Researcher: The target is ribosomal RNA small subunit methyltransferase G from Rhizobium meliloti.

Target sequence: MQASLTQALNGLRVSRETVQKLEHFASLFQKWARSINLVAPSTLEDLWRRHILDSLQLYQLSPGPKTWVDLGSGGGFPGVITAICLSEAEGGWVHLVESNNKKAAFLRVALRETGARGSVHPIRIEAAPAEIPSCDAISARALADLSQLLDYCAPWMLAEGSGTVAFFHKGRDYQQEVDKAVSRFQFDLIKHASVVEPDSVVLEIANLSRRTK

Starting binder: MEEFEREFRKLMEFYADIAFETARRMARNGKSEEDIRESLRDIFLVFILALEDLLEKHEEERR

Modelled complex:
């Protein structure tokens, strides 16, 4: 495991210290996952390839000491991975939004054990803007279709003077979601092909506004 | 009854091991007493919530 993980991560230019924290988090995740249903059982078999590496790709699209909001953090992907990476960035922070109490408790333990730069907000996504008034970046994975995600992000992305950029993991049908979203929103879009799963993408969205009639 | 007791013991032992390992690891890594206490509280919370799920499952299976 450790040697195989280290080789898989060499191409991503992460430090040995970061790799050790990722290994620590993976161990915690695997131990807890079966007891509190963090993810489907098939996800455990593909943890490193589909979740950790995919999350690292997302961070590398926007590295450095930024404030993030991670929506529907679940078992910690990508939010905990981002928080671990920020440990090397001399700053930054991740606000993990997760309303399930068991998952939120797991996330708090994982952050403390890894020394990751983040905090858990055990609240519904709709309540998050009241506690987290601004951020530089937003992430989400497997949460909702794009139109709904943009509705969730609107309080941060529509604010006057906002430079907030959103990053969403999406599957192969993402274009249908984009086509639907443009009826309600205008935005700049960059599509980043997943290095792990060829049919998947990370959508980078900026300069969000509502389409006027 | 015997199935519930077996599942309960497994659950208790699982979270007891997590609590012990977490406290030992955090102390070795120089984490503060407050951080360790908060982590143990979170682990016990998860145990209680998982126990509630087990009890609900047991009641449903008895029907």
């Amino acid at each position: 495991m450790q040697a195989s993980l280290t080789q898989a991560l060499n191409g991503l230019r992460v430090s040995r210290e970061t790799v050790q924290k990722l290994e620590h988090f993976a161990s915690l995740f695997q131990k807890w996952a079966r007891s509190i249903n963090l993810v489907a059982p098939s996800t455990l078999e593909d943890l490193w390839r589909r979740h950790i590496l995919d999350s690292l790709q997302l961070y590398q699209l926007s590295p450095g000491p930024k404030t993030w909001v991670d929506l529907g953090s679940g078992g910690g992907f990508p939010g905990v991975i981002t928080a671990i990476c920020l440990s090397e960035a001399e700053g930054g922070w991740v606000h993990l939004v997760e309303s399930n109490n068991k998952k939120a408790a797991f996330l708090r333990v994982a952050l403390r054990e890894t020394g990751a730069r983040g905090s858990v907000h055990p609240i519904r996504i709709e309540a998050a803007p009241a506690e987290i008034p601004s951020c530089d970046a937003i992430s989400a994975r497997a949460l909702a279709d794009l139109s709904q995600l943009l509705d969730y992000c609107a309080p941060w992305m529509l604010a006057e003077g906002s430079g907030t950029v959103a990053f969403f993991h999406k599957g192969r049908d993402y274009q249908q979601e984009v086509d639907k979203a443009v009826s309600r929103f205008q935005f700049d879009l960059i599509k980043h092909a997943s290095v792990v799963e060829p049919d998947s993408v990370v959508l980078e969205i900026a300069n969000l506004s509502r389409r006027t009639k | 009854m015997e199935e519930f007791e077996r599942e309960f013991r497994k659950l208790m032992e699982f979270y007891a091991d997590i609590a012990f390992e977490t406290a030992r690891r955090m102390a070795r890594n120089g984490k503060s007493e407050e951080d360790i206490r908060e982590s143990l509280r979170d682990i016990f919370l998860v145990f209680i919530l998982a126990l509630e799920d087990l009890l609900e499952k047991h009641e449903e299976e008895r029907r």

Modeller: Every structure and binding outcome here is a computed prediction, not a measurement.

Researcher: The first trial is Ile43Tyr, where the binder's isoleucine rests against target Trp32. What is the expected affinity change?

Modeller: A large decrease, with no reliable bound arrangement. Tyrosine is probably too bulky for this spot.

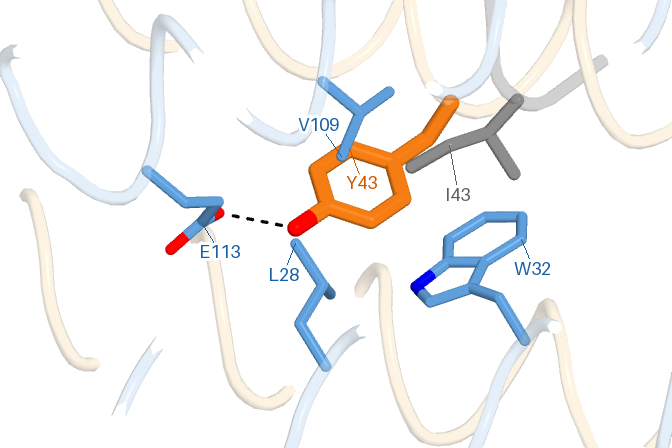
Ile43Tyr near target Trp32 and Val109, with the old side chain gray, the new one orange and target residues blue. Here and below, any dashes link polar atoms that lie close in one sampled model; only those that persist from model to model count as bonds in the text.

Researcher: Binder Arg25 hydrogen-bonds to target His24 and salt-bridges to Glu113. Would Arg25Lys be a gain or a loss?

Modeller: A large predicted loss. Lysine keeps the hydrogen bond but drops the salt bridge, suggesting that charge alone cannot replace arginine's reach and forked tip.

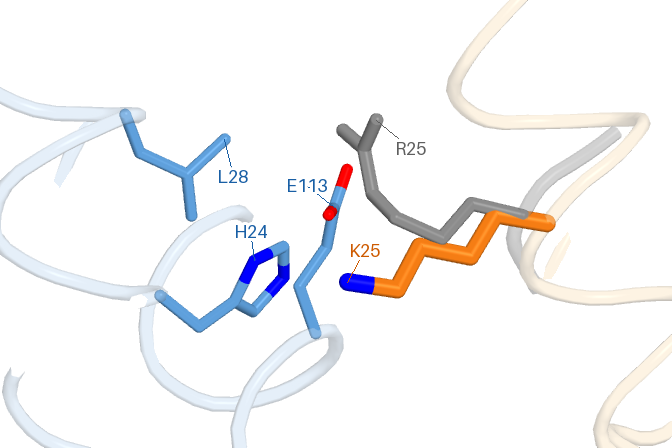
Arg25Lys near target His24 and Glu113.

Researcher: Binder Tyr15 hydrogen-bonds to target Ser35, and Asp42 pairs with target Arg108 and Arg112. Would you expect Tyr15Gln with Asp42Glu to loosen the hold?

Modeller: Yes, greatly, and no dependable complex is predicted. The longer acid may fit poorly between the arginines, but either change could be responsible.

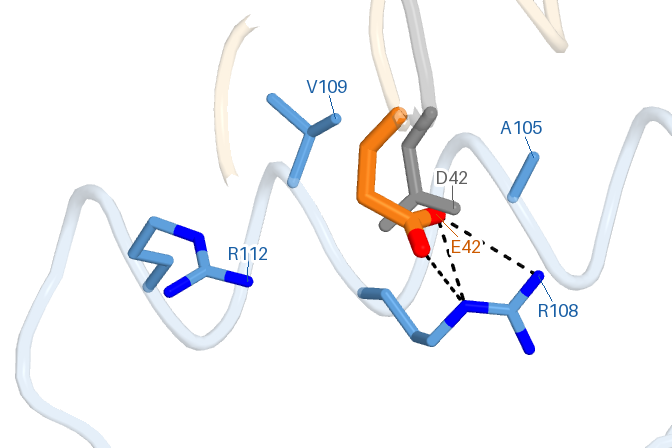
Asp42Glu near target Arg108 and Arg112.

Researcher: Binder Arg37 has no lasting target contact. What should Arg37Val do to affinity?

Modeller: Predicted affinity rises, making this the current lead. Valine also stays clear of the target, but binder Lys31 and Asp35 now touch target Glu113 and Arg112 respectively. The benefit is presumably indirect.

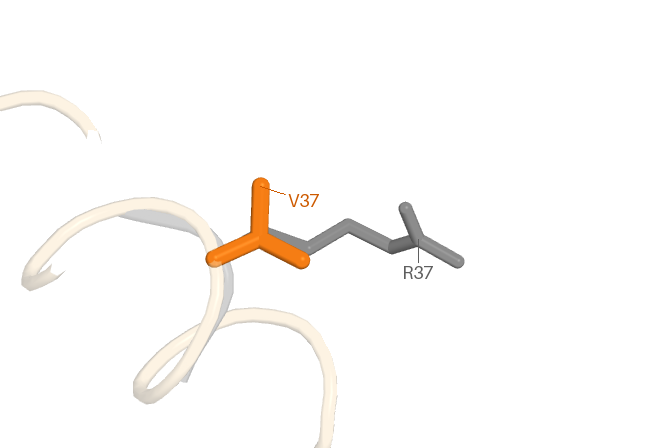
Arg37Val, with no target residue close enough to draw.

Researcher: Binder Lys31 touches target Glu113 and hydrogen-bonds to Arg112's backbone, while Leu45 grazes target Ala105 and Arg108. Is Lys31Glu with Leu45Glu a gain or a loss?

Modeller: A large predicted loss, leaving the binder's placement uncertain. Repulsion between binder Glu31 and target Glu113 is plausible, though the changes cannot be separated.

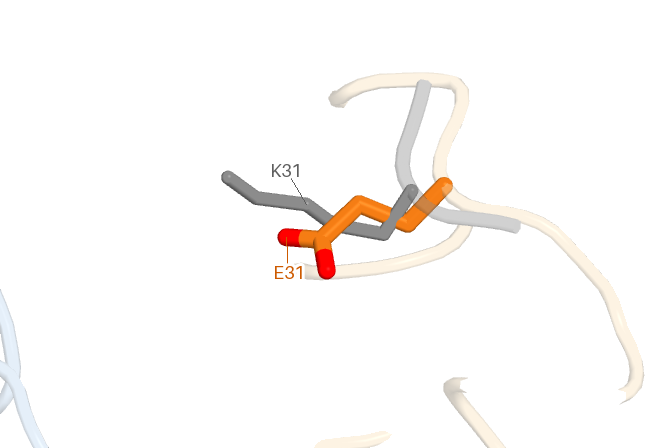
Lys31Glu, with the old binder overlaid on the new pose and no target residue close enough to draw.

Researcher: Binder Met12 lies off the interface, and Tyr15 bonds to target Ser35. Would Met12Arg with Tyr15His loosen the hold?

Modeller: Yes, the modelled hold is far weaker. Arg12 makes no stable contact, and His15 leaves target Ser35, only brushing Ile36. That lost bond may matter, but neither change can be blamed alone.

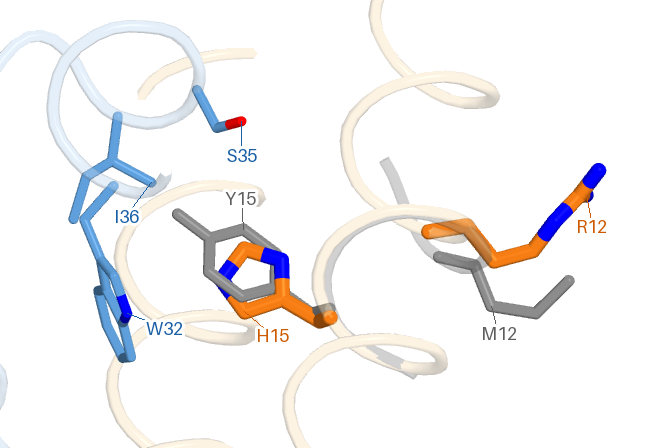
Tyr15His and Met12Arg, with target Trp32, Ser35 and Ile36.

Researcher: Binder Phe14 lies against target Lys31 and Ser35, and Ala50 just reaches target Lys102. What affinity change is expected from Phe14Leu with Ala50Asn?

Modeller: A slight increase, so both join the current lead. Leu14 meets target Lys31 and Arg34, while Asn50 hydrogen-bonds to target Lys102. Giving that lysine a polar partner may contribute.

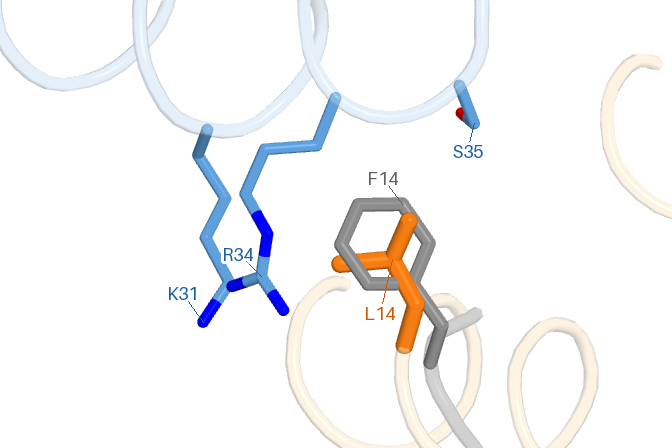
Phe14Leu near target Lys31, Arg34 and Ser35.

Researcher: Binder Asn29 has no regular partner on the target. Would Asn29Asp be a gain or a loss?

Modeller: Neither, by prediction, so it is not kept. Aspartate finds no partner either, which probably explains the indifference.

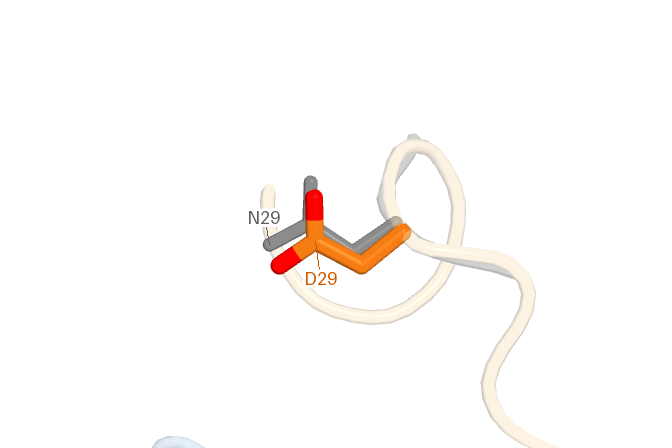
Asn29Asp, with no target residue close enough to draw.

Researcher: Binder Ser39 hydrogen-bonds to target Arg112, and Asp53 salt-bridges to target Lys102. Would you expect Ser39Ile with Asp53Trp to loosen the hold?

Modeller: Yes, severely, with no convincing complex predicted. Both changes remove polar partners of positively charged target residues, so either could be costly.

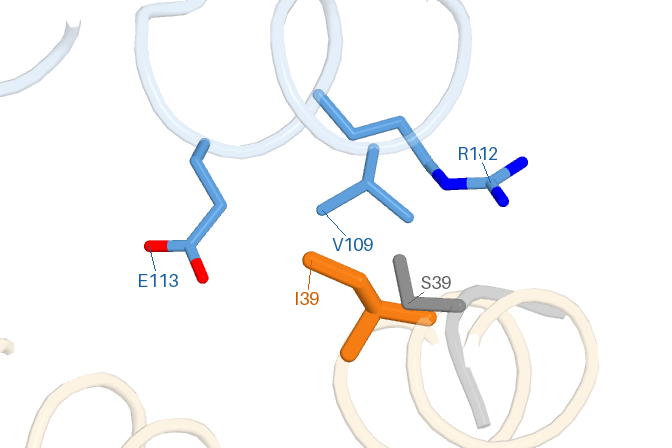
Ser39Ile near target Val109, Arg112 and Glu113.

Researcher: Binder Arg25 engages target His24 and Glu113, and binder Lys31 bonds to target Arg112's backbone. How should Arg25Leu with Lys31Trp affect affinity?

Modeller: Predicted affinity falls sharply. Leu25 only skims target His24, and Trp31 leans on target Arg112 without the hydrogen bond. Nonpolar contact seems a poor substitute for these polar links.

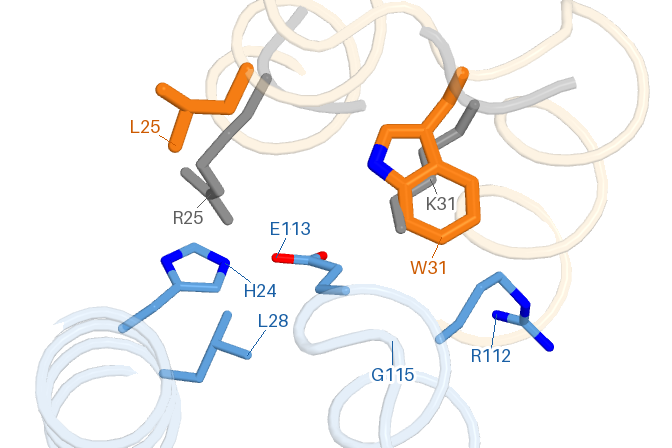
Lys31Trp and Arg25Leu near target His24, Arg112 and Glu113.

Researcher: Binder Val37 sits off the interface, and Asn50 bonds to target Lys102. Is Val37Glu with Asn50Glu a gain or a loss?

Modeller: A predicted loss. Glu50 salt-bridges to target Lys102 and hydrogen-bonds to Ser35, but binder Leu14 and Tyr15 lose packing against the target, which may outweigh the new bonds.

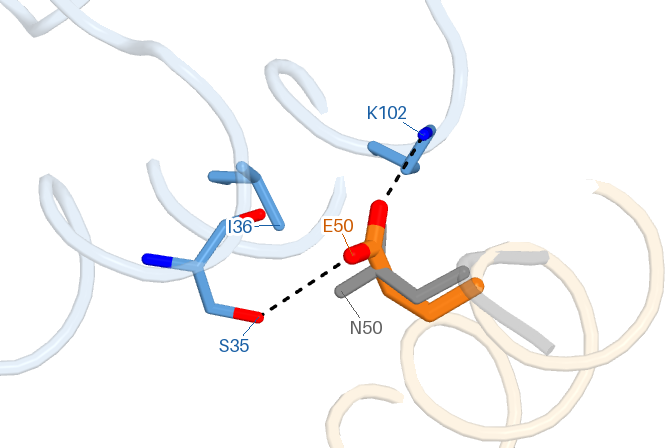
Asn50Glu near target Ser35, Ile36 and Lys102.

Researcher: Binder Leu14 touches target Lys31 and Arg34, and Asn50 still bonds to target Lys102. Would Leu14Gln with Asn50Glu loosen the hold?

Modeller: No, the predicted hold is about the same, and the current lead stays. Gln14 bonds to target Ser35's backbone, and Glu50 again pairs with target Lys102. This hints that Val37Glu hurt in the previous trial, unless Gln14 compensates here.

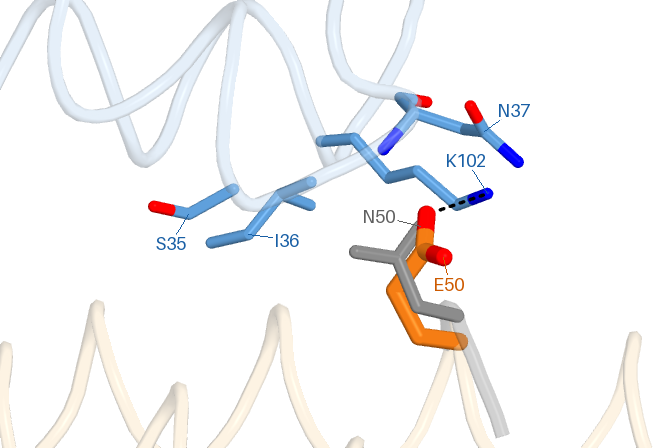
Asn50Glu near target Ser35, Ile36, Asn37 and Lys102.

Researcher: Binder Ile18 rests against target Lys31 and Trp32. What is the expected affinity change for Ile18Met?

Modeller: A slight increase, and it is carried forward. Methionine keeps only the Trp32 contact, while binder Lys31 and Asp35 regain packing with target Glu113 and Arg112. Its flexible chain may settle more easily against the ring.

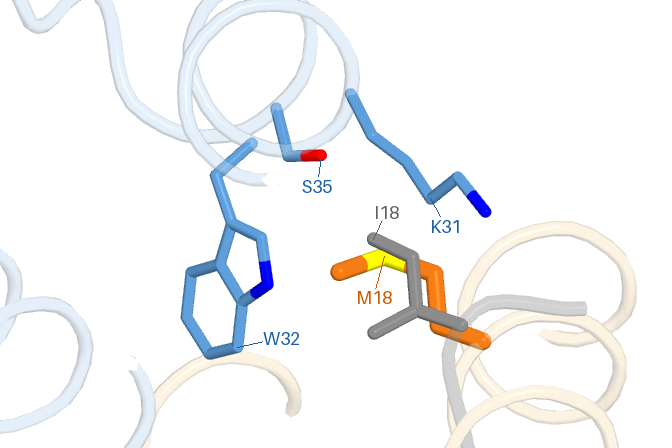
Ile18Met near target Lys31, Trp32 and Ser35.

Researcher: Binder Tyr15 now simply rests on target Ser35, and Leu40 has no persistent contact. Would Tyr15His with Leu40Val be a gain or a loss?

Modeller: A predicted gain, and both enter the current lead. His15 hydrogen-bonds to target Ser35, Val40 stays off the interface, and binder Ser39 gains contact with target Val109. Histidine fared badly alongside Met12Arg, so its value probably depends on the surrounding sequence.

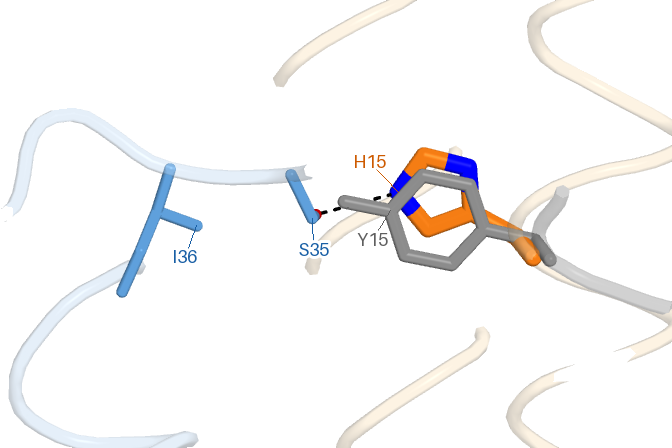
Tyr15His near target Ser35 and Ile36.

Researcher: Binder Asn50 now hydrogen-bonds to target Lys102 and to Ser35's side chain and backbone. Would you expect Asn50Trp to loosen the hold?

Modeller: Yes, drastically, and no trustworthy binding mode is predicted. The large ring likely crowds this site and cannot reproduce the amide's bonds.

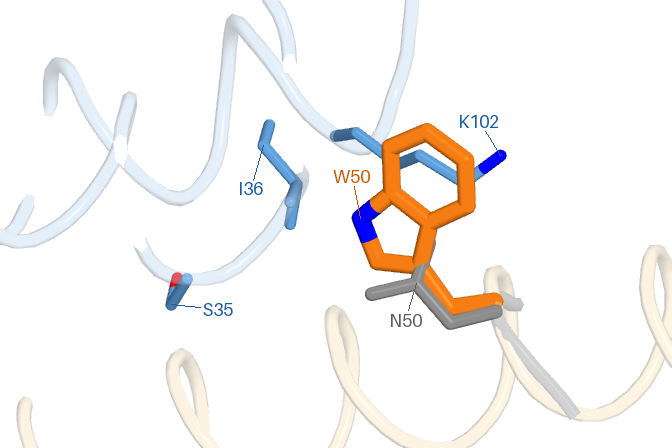
Asn50Trp near target Ser35, Ile36 and Lys102.

Researcher: Binder Val46 sits against target Trp32. What should Val46Gln do to affinity?

Modeller: Predicted affinity decreases. Glutamine still touches Trp32, reaches target Ala105 and bonds to Lys102's backbone, but binder His15 loses its bond to target Ser35. The longer, polar chain may disturb the neighbouring fit.

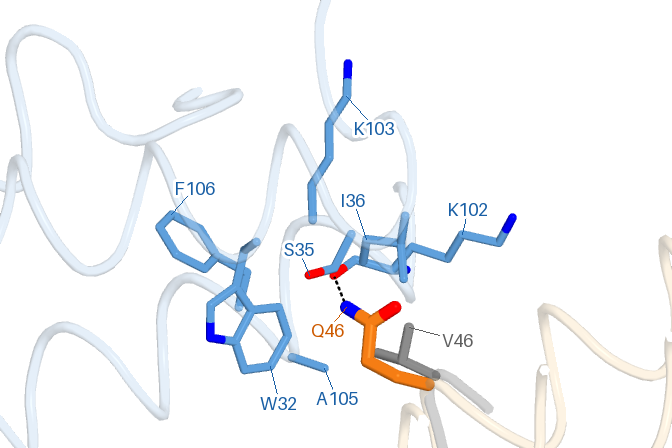
Val46Gln near target Trp32, Lys102 and Ala105.

Researcher: Binder Glu38 only grazes target Arg112. Is Glu38Leu a gain or a loss?

Modeller: Neither, in the prediction, so Glu38 stays. Leucine makes fuller contact with that arginine, but this apparently adds little.

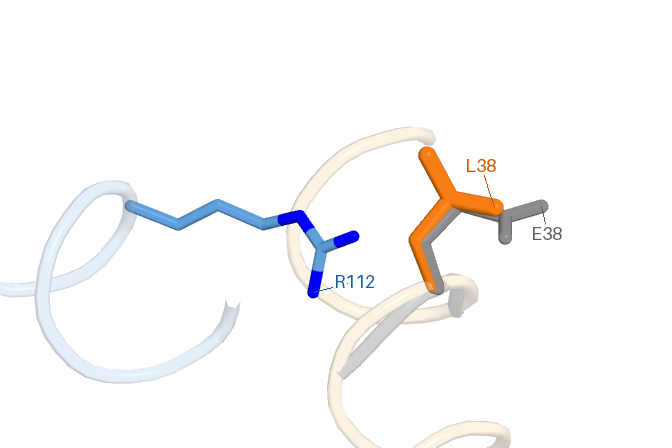
Glu38Leu near target Arg112.

Researcher: Binder Ile43 still lies against target Trp32. Would Ile43Val loosen the hold?

Modeller: No, the modelled hold is essentially unchanged, and Ile43 stays. Valine preserves the Trp32 contact, so this site seems to accept a smaller branched side chain where it rejected tyrosine.

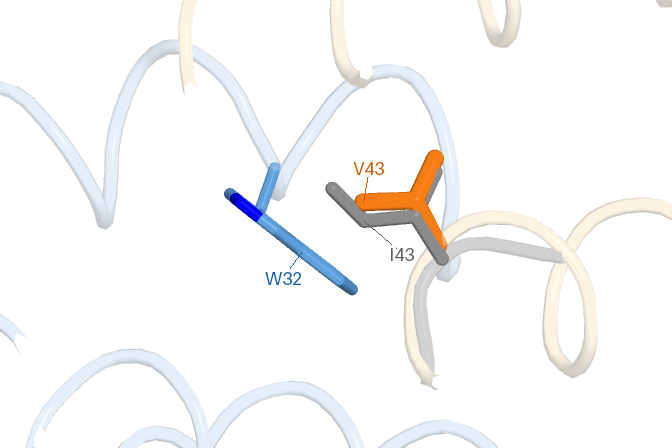
Ile43Val near target Trp32.

Researcher: Which design is best overall?

Modeller: The current lead, carrying Phe14Leu, Tyr15His, Ile18Met, Arg37Val, Leu40Val and Ala50Asn, is predicted to bind far better than the starting binder.

Final binder: MEEFEREFRKLMELHADMAFETARRMARNGKSEEDIVESVRDIFLVFILNLEDLLEKHEEERR

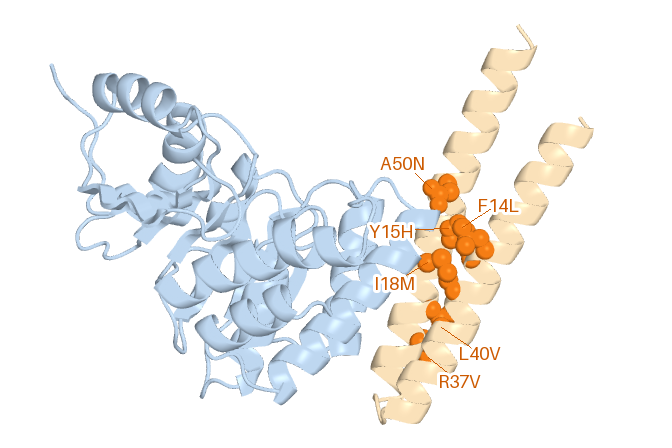
The whole final complex, with the target pale blue, the binder pale orange and side chains that differ from the start as orange spheres.

Researcher: What does this target want from a binder?

Modeller: The predictions favor modest nonpolar side chains around target Trp32: methionine at binder position 18, isoleucine or valine at 43, and valine at 46. Beside them, binder Leu14 covers target Arg34, His15 bonds to target Ser35, and Asn50 links target Ser35 and Lys102, although each arrived in a paired change.

They also favor polar partners for the target's charges: binder Arg25 for Glu113, Asp42 for Arg108 and Arg112, and Asp53 for Lys102, with binder Ser39 and Lys31 hydrogen-bonding to target Arg112. Off the interface, valine is preferred to arginine at 37.

They disfavor bulky aromatics at binder positions 43 and 50, glutamine at 46, and even lysine in place of Arg25. Replacing binder Lys31, Ser39, Asp42 or Asp53 also looks risky, though that evidence comes only from paired changes.